A nanobody against a DUF1653 domain-containing protein

Target sequence: MSPTKFKPGDKVRCVGSRGYLFTTGKVYVVEKYIPETHHEHFTWPDYVSVVDDAGRRVECHASRFVRA

Starting nanobody sequence: EVQLVESGGGLVQPGRSLTLSCAASGFTFYSSIMGWYRQAPGKQRELVALIDELMTYYADSVKGRFTISRDNAKNSIYLQMNSLRPEDTALYYCAKLRLGYSSGSGGLSYYWGQGTQVTVSS

The site on the target, a DUF1653 domain-containing protein, consisted mostly of strands and loops. Its strands carried the aromatic residues Phe42, Trp44 and Tyr47, along with Thr37, His39, Val58 and His61. A loop supplied Arg18, Gly19 and Tyr20, and a helix supplied Arg64.

All structures and binding effects described here were computed, and none was measured. Residues are numbered sequentially along each chain, without an antibody numbering scheme. Every edit was made in the binder, within the loops CDR1, CDR2 and CDR3. Each mutant was built from and compared with the working design, meaning the best design up to that point.

1. T28Q and Y30N put amide side chains into CDR1, lengthening one residue and removing the ring from the other. The starting design had no reliable placement on the target, so what Thr28 and Tyr30 touched was unknown. The prediction for the pair: essentially no change in binding. The mutant could not be placed reliably either, and the edits were dropped.

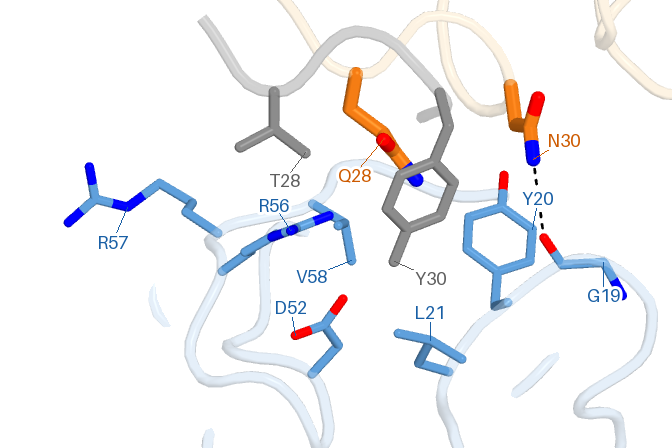
Y30N and T28Q near target Tyr20, Arg56 and Val58, with old side chains in gray, new ones in orange and target residues in blue. These views use one predicted model apiece and draw its polar contacts as dashes; the description keeps to bonds found in a majority of the models.

2. S31R and I33F enlarged two CDR1 residues, while L50T put a smaller, more polar side chain into CDR2. None of the original residues had known partners. Together, these edits were expected to lower affinity for the target. No dependable structure emerged to explain why. Added bulk and lost hydrophobic surface were both possible causes, and the working design was kept.

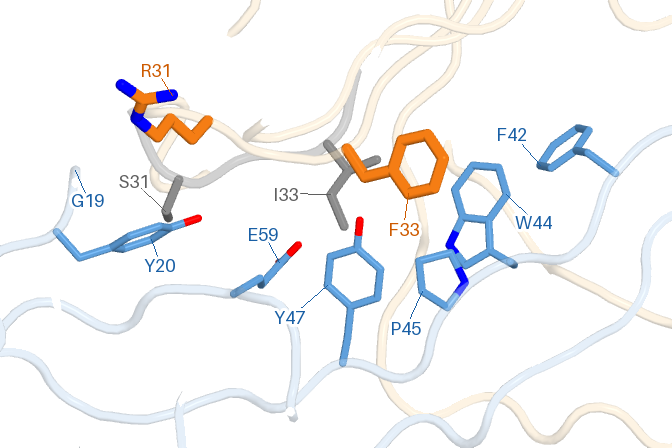
S31R and I33F with target Tyr20, Phe42, Trp44 and Tyr47.

3. E53L replaced a CDR2 acid with a hydrophobic residue, and Y110F removed a hydroxyl from CDR3. The contacts of both old side chains were undetermined. Following these edits, the modelled complex showed about the same binding. Its geometry stayed uncertain, so the result said little about the value of a charge at position 53. Neither edit was retained.

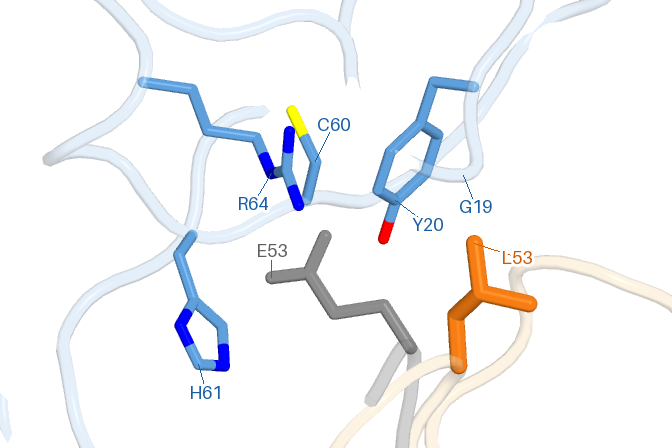
E53L beside target Tyr20, His61 and Arg64.

4. S31F added a ring to CDR1, L50D an acid to CDR2 and G100K a long basic side chain to CDR3, all at positions without established contacts. Edited this way, the binder was predicted to bind less strongly, and it was set aside. It had no trustworthy placement. Like mutant 2, it enlarged residue 31 and made residue 50 polar, suggesting that at least one of those changes was unwelcome, although neither was tested alone.

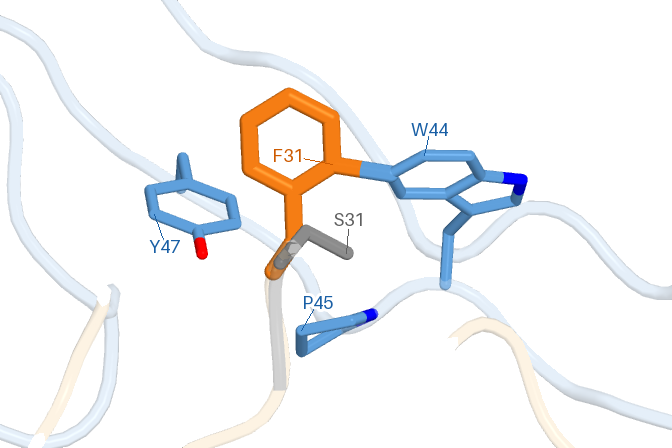
S31F near target Trp44, Pro45 and Tyr47, with the old binder laid onto the new pose.

5. S32N in CDR1 came with M55Q and Y57R in CDR2, which exchanged a hydrophobic and an aromatic side chain for more polar ones. What the old residues touched could not be assigned. As modelled, this variant bound the target about as well as before. Its orientation was also unresolved, leaving no contacts to interpret, and the working design stood.

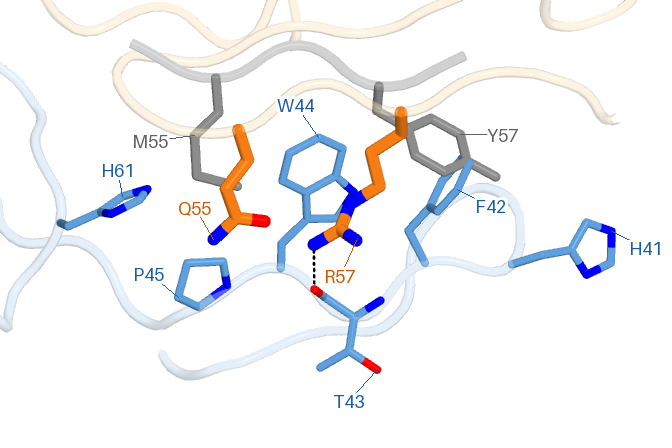
Y57R and M55Q with target His41, Phe42, Trp44 and Pro45.

6. K96L, Y101F and S102Y made CDR3 more hydrophobic by removing a charge, removing a hydroxyl and adding a ring. The original residues had no defined partners. The computed outcome: no appreciable change in binding. The greasier loop did not settle the binder onto any particular surface, and the edits were discarded.

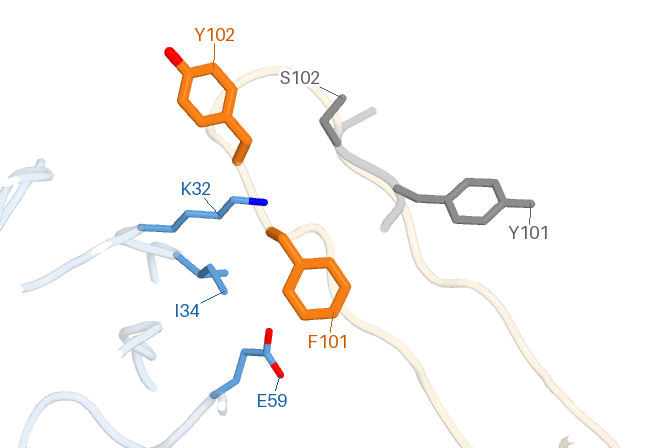
Y101F and S102Y near target Lys32, Ile34 and Glu59, with the old binder laid onto the new pose.

7. D52F and Y57A added a ring at one CDR2 position and removed one at another, neither with known contacts beforehand. These edits were expected to leave affinity roughly intact. This mutant could be placed: binder Phe52 lay against target Trp44, Tyr47, Glu59, Cys60 and His61, and binder Ala57 met target Phe42 and Trp44. The new packing may have been offset by the lost tyrosine, but the contacts did not settle that. The edits were not kept.

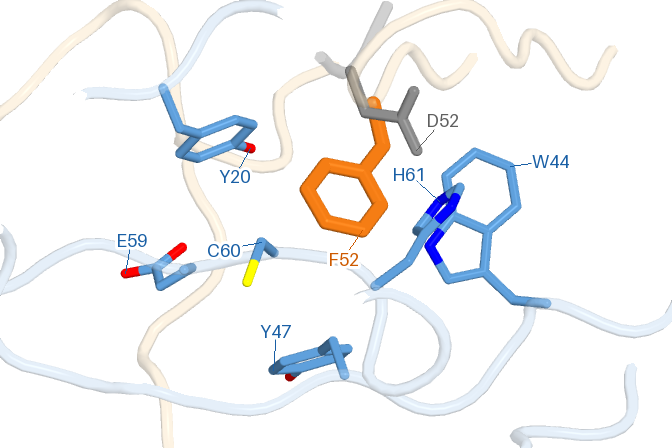
D52F among target Trp44, Tyr47, Glu59, Cys60 and His61.

8. E53D shortened the CDR2 acid by one methylene group, and L99G removed a CDR3 side chain. The partners of Glu53 and Leu99 were unknown in the starting design. After both edits, predicted binding was about the same. The mutant had no well-defined position on the target and was not carried forward.

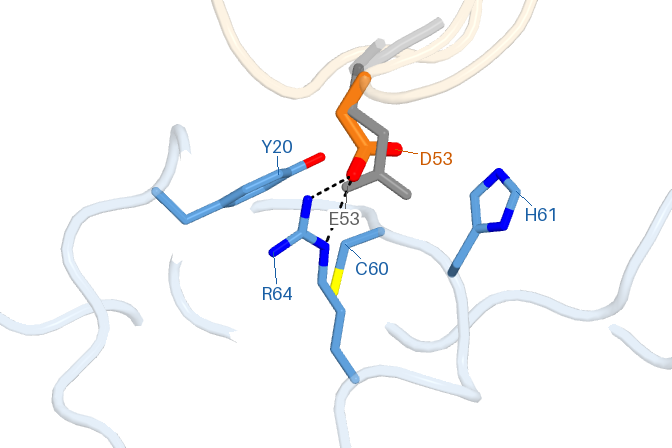
E53D with target Tyr20, Cys60, His61 and Arg64.

9. Y30F in CDR1, E53D in CDR2 and S105R in CDR3 altered residues whose contacts were likewise undefined. With these edits, the binder was predicted to bind about as strongly as before. Binder Phe30 rested on target Tyr20. Binder Asp53 packed against and hydrogen-bonded to that same tyrosine, and formed a salt bridge with target Arg64. The new Arg105 found no consistent partner. Plausible contacts thus brought no clear advantage, and the working design stayed.

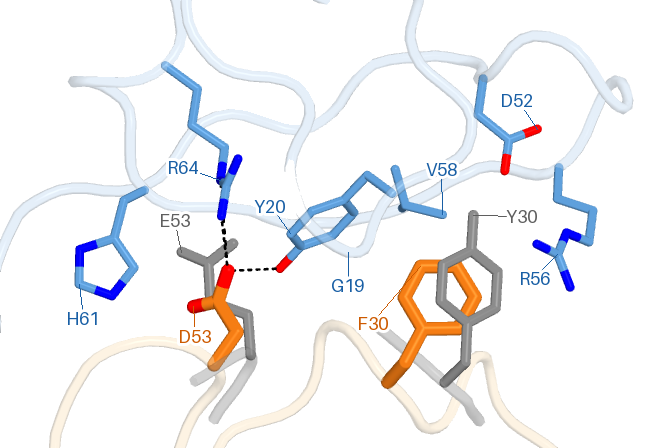
E53D and Y30F near target Tyr20, Val58, His61 and Arg64.

10. L50I in CDR2 and S102T in CDR3 were conservative edits that introduced branching close to the backbone. Neither old residue had an assignable contact. This variant came out about level with the working design in predicted binding. It lacked a reliable placement and was dropped. Unlike threonine and aspartate, isoleucine kept position 50 hydrophobic, which may be why it was tolerated.

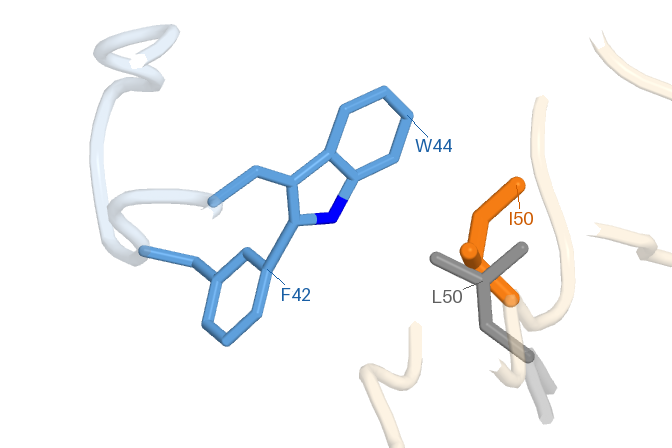
L50I beside target Phe42 and Trp44.

11. Y30F and E53D were made without S105R, again in the starting design with its unknown contacts. The prediction: binding much as before. Binder Phe30 again lay on target Tyr20, and binder Asp53 again paired with target Arg64. Comparison with mutant 9 suggested that the arginine at position 105 had mattered little. The pair was not adopted.

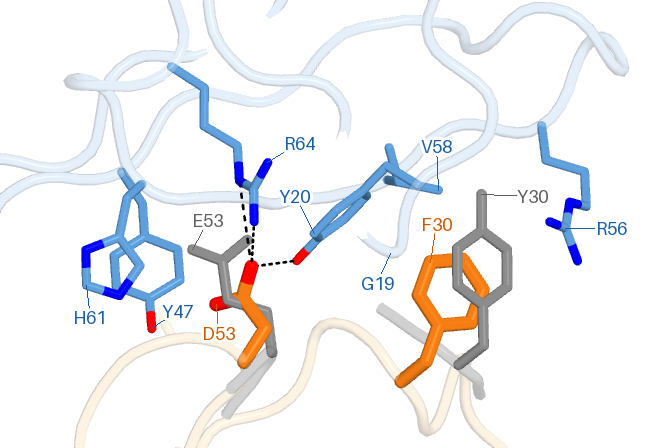
E53D and Y30F with target Tyr20, Tyr47 and Arg64.

12. G106N gave a flexible CDR3 position an amide side chain, and L108I moved the branch point of a nearby hydrophobic residue. Neither Gly106 nor Leu108 had known partners. These edits were expected to raise affinity for the target. Binder Ile108 packed against target Thr37 and His39, while Asn106 only grazed them. Both substitutions restrict backbone freedom, so they may have steadied CDR3 against this stretch of the target, though their contributions could not be separated. This mutant became the working design.

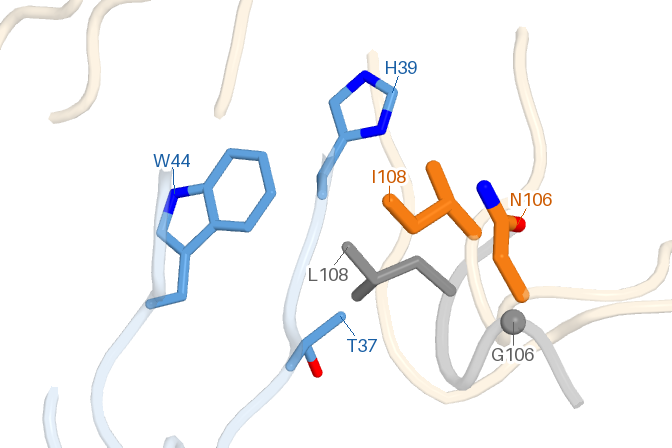
L108I and G106N with target Thr37, His39 and Trp44.

13. E53D and L99G were now made in the new working design. There, binder Glu53 touched target Tyr20 and formed a salt bridge with Arg64, while binder Leu99 sat against target Thr37, Trp44 and Tyr47. Following the edits, the modelled complex showed impaired binding. It also lost its defined arrangement, plausibly because glycine left the aromatic patch uncovered and loosened CDR3. The same pair had been neutral in mutant 8, perhaps because there was then no settled interface to damage. The edits were rejected.

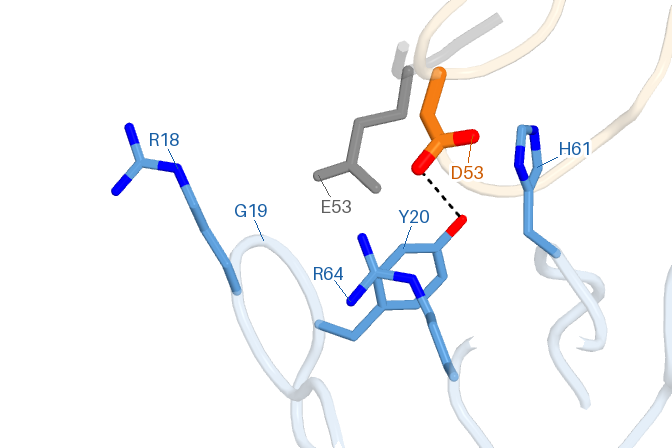
E53D near target Arg18, Tyr20, His61 and Arg64.

14. Y30F in CDR1 was combined with M55N in CDR2. Binder Tyr30 had packed against target Tyr20 and Val58 and hydrogen-bonded to the target's Asp52, and binder Met55 had covered target Phe42 and Pro45. So edited, the binder was predicted to bind less strongly, and it could no longer be placed with confidence. Phenylalanine lacks the hydrogen-bonding hydroxyl, and asparagine is a short, polar substitute for methionine on a nonpolar surface. Either loss could have mattered once an interface had formed, even though edits at both positions had been tolerated in the starting design. Neither was kept.

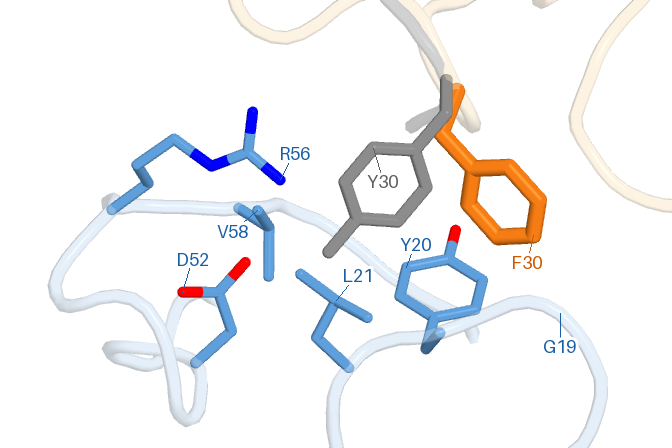
Y30F near target Tyr20, Asp52 and Val58, with the mutant laid onto the earlier design's pose.

15. T28V and S31G in CDR1 accompanied E53D in CDR2. Binder Thr28 had brushed target Arg56, Arg57 and Val58, Ser31 had rested on target Tyr20 and Val58, and Glu53 had engaged target Tyr20 and Arg64. This variant, by prediction, bound the target better. Val28 packed against target Arg56 and Val58, Gly31 lightly touched target Tyr20 and Tyr47, and Asp53 kept the salt bridge to target Arg64. The unedited binder Tyr30 left target Asp52 and Val58 to lie against Arg18 and Gly19, hydrogen-bonding to the Arg18 backbone. Removing the serine side chain may have allowed that shift, consistent with the poorer showing of bulky residues at position 31, but no edit was isolated. All three entered the working design.

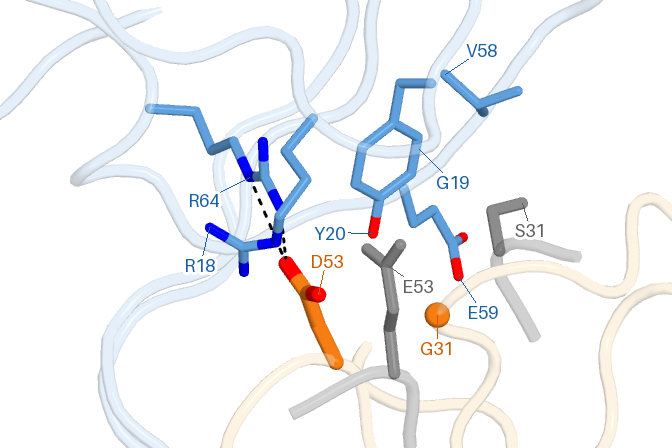
E53D and S31G with target Arg18, Tyr20, Val58 and Arg64.

16. D52Y in CDR2 was paired with L99G in CDR3. Binder Asp52 had hydrogen-bonded to target Tyr47 and His61, and Leu99 had lain against target Thr37, Trp44 and Tyr47. The predicted result: a far worse binder, with no dependable placement. A bulky ring probably could not reproduce the short acid's hydrogen bonds, and glycine removed packing from the same region. A ring at position 52 had been tolerated in mutant 7, but with Leu99 present and no established interface to lose. The blame could not be divided, and both edits were discarded.

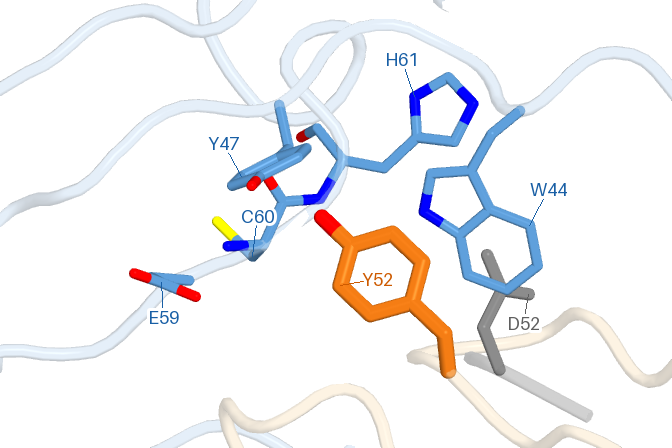
D52Y among target Trp44, Tyr47, Glu59 and His61.

17. V28T restored the original CDR1 threonine, while R98W and G107Y added rings to CDR3. Val28 had packed against target Arg56 and Val58, whereas Arg98 and Gly107 had no lasting contact with the target. These edits were expected to raise affinity greatly. Thr28 still met target Val58, Trp98 only skimmed target Glu59, and Tyr107 had no steady partner, so their own contacts did not explain the gain. Elsewhere, binder Tyr30 gained a further hydrogen bond to target Arg18, Tyr57 reached target His41, and Tyr101 reached target Ile34, while a hydrogen bond from the binder's Gly100 backbone to target Lys32 was lost. The edits may have acted indirectly by reshaping the loops. All three were kept.

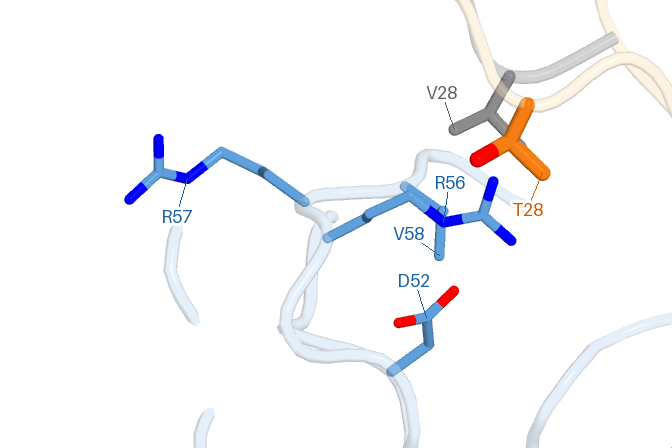
V28T near target Asp52, Arg56, Arg57 and Val58.

Mutant 17 was the best design overall, with a confidently modelled interface and far better predicted binding than the start. It carried S31G, E53D, R98W, G106N, G107Y and L108I.

Final sequence: EVQLVESGGGLVQPGRSLTLSCAASGFTFYGSIMGWYRQAPGKQRELVALIDDLMTYYADSVKGRFTISRDNAKNSIYLQMNSLRPEDTALYYCAKLWLGYSSGSNYISYYWGQGTQVTVSS

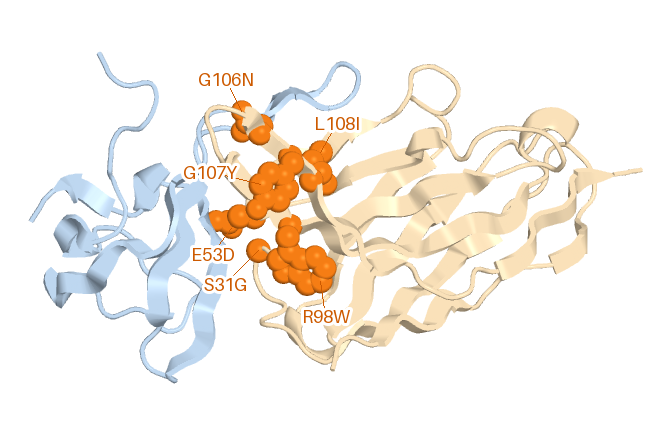
The final complex, with the target in pale blue, the binder in pale orange and side chains that differ from the start as orange spheres.

The predictions favored a binder that covered the target's aromatic patch of Phe42, Trp44 and Tyr47 with hydrophobic side chains. Binder Ile33, Leu50, Met55, Tyr57, Leu97 and Leu99 did this, and Ile108 extended the cover to target Thr37 and His39. Nearby, binder Tyr101 lay against target Thr4, Ile34 and Pro35, and a small branched residue at position 28 met target Val58.

Around that core, they favored matched polar groups. Short acids suited binder positions 52 and 53, the first hydrogen-bonding to target Tyr47 and His61 and the second forming salt bridges with target Arg18 and Arg64. Binder Tyr30 offered both packing and hydrogen bonds to the target's Arg18 loop. Binder Asn106 hydrogen-bonded to target Thr37 and the backbone of Pro35 and Glu36, and the binder's framework Tyr37 did so to target His39. Glycine at position 31 and rings at 98 and 107 belonged to favored combinations despite little direct contact.

The predictions disfavored combinations that put bulk at position 31 and polarity at 50. Once the interface had formed, they also disfavored those that stripped Leu99 to glycine, put a ring in place of binder Asp52, or removed the Tyr30 hydroxyl while making residue 55 polar. Because the edits came in groups, these preferences were better supported for the combinations than for any single residue.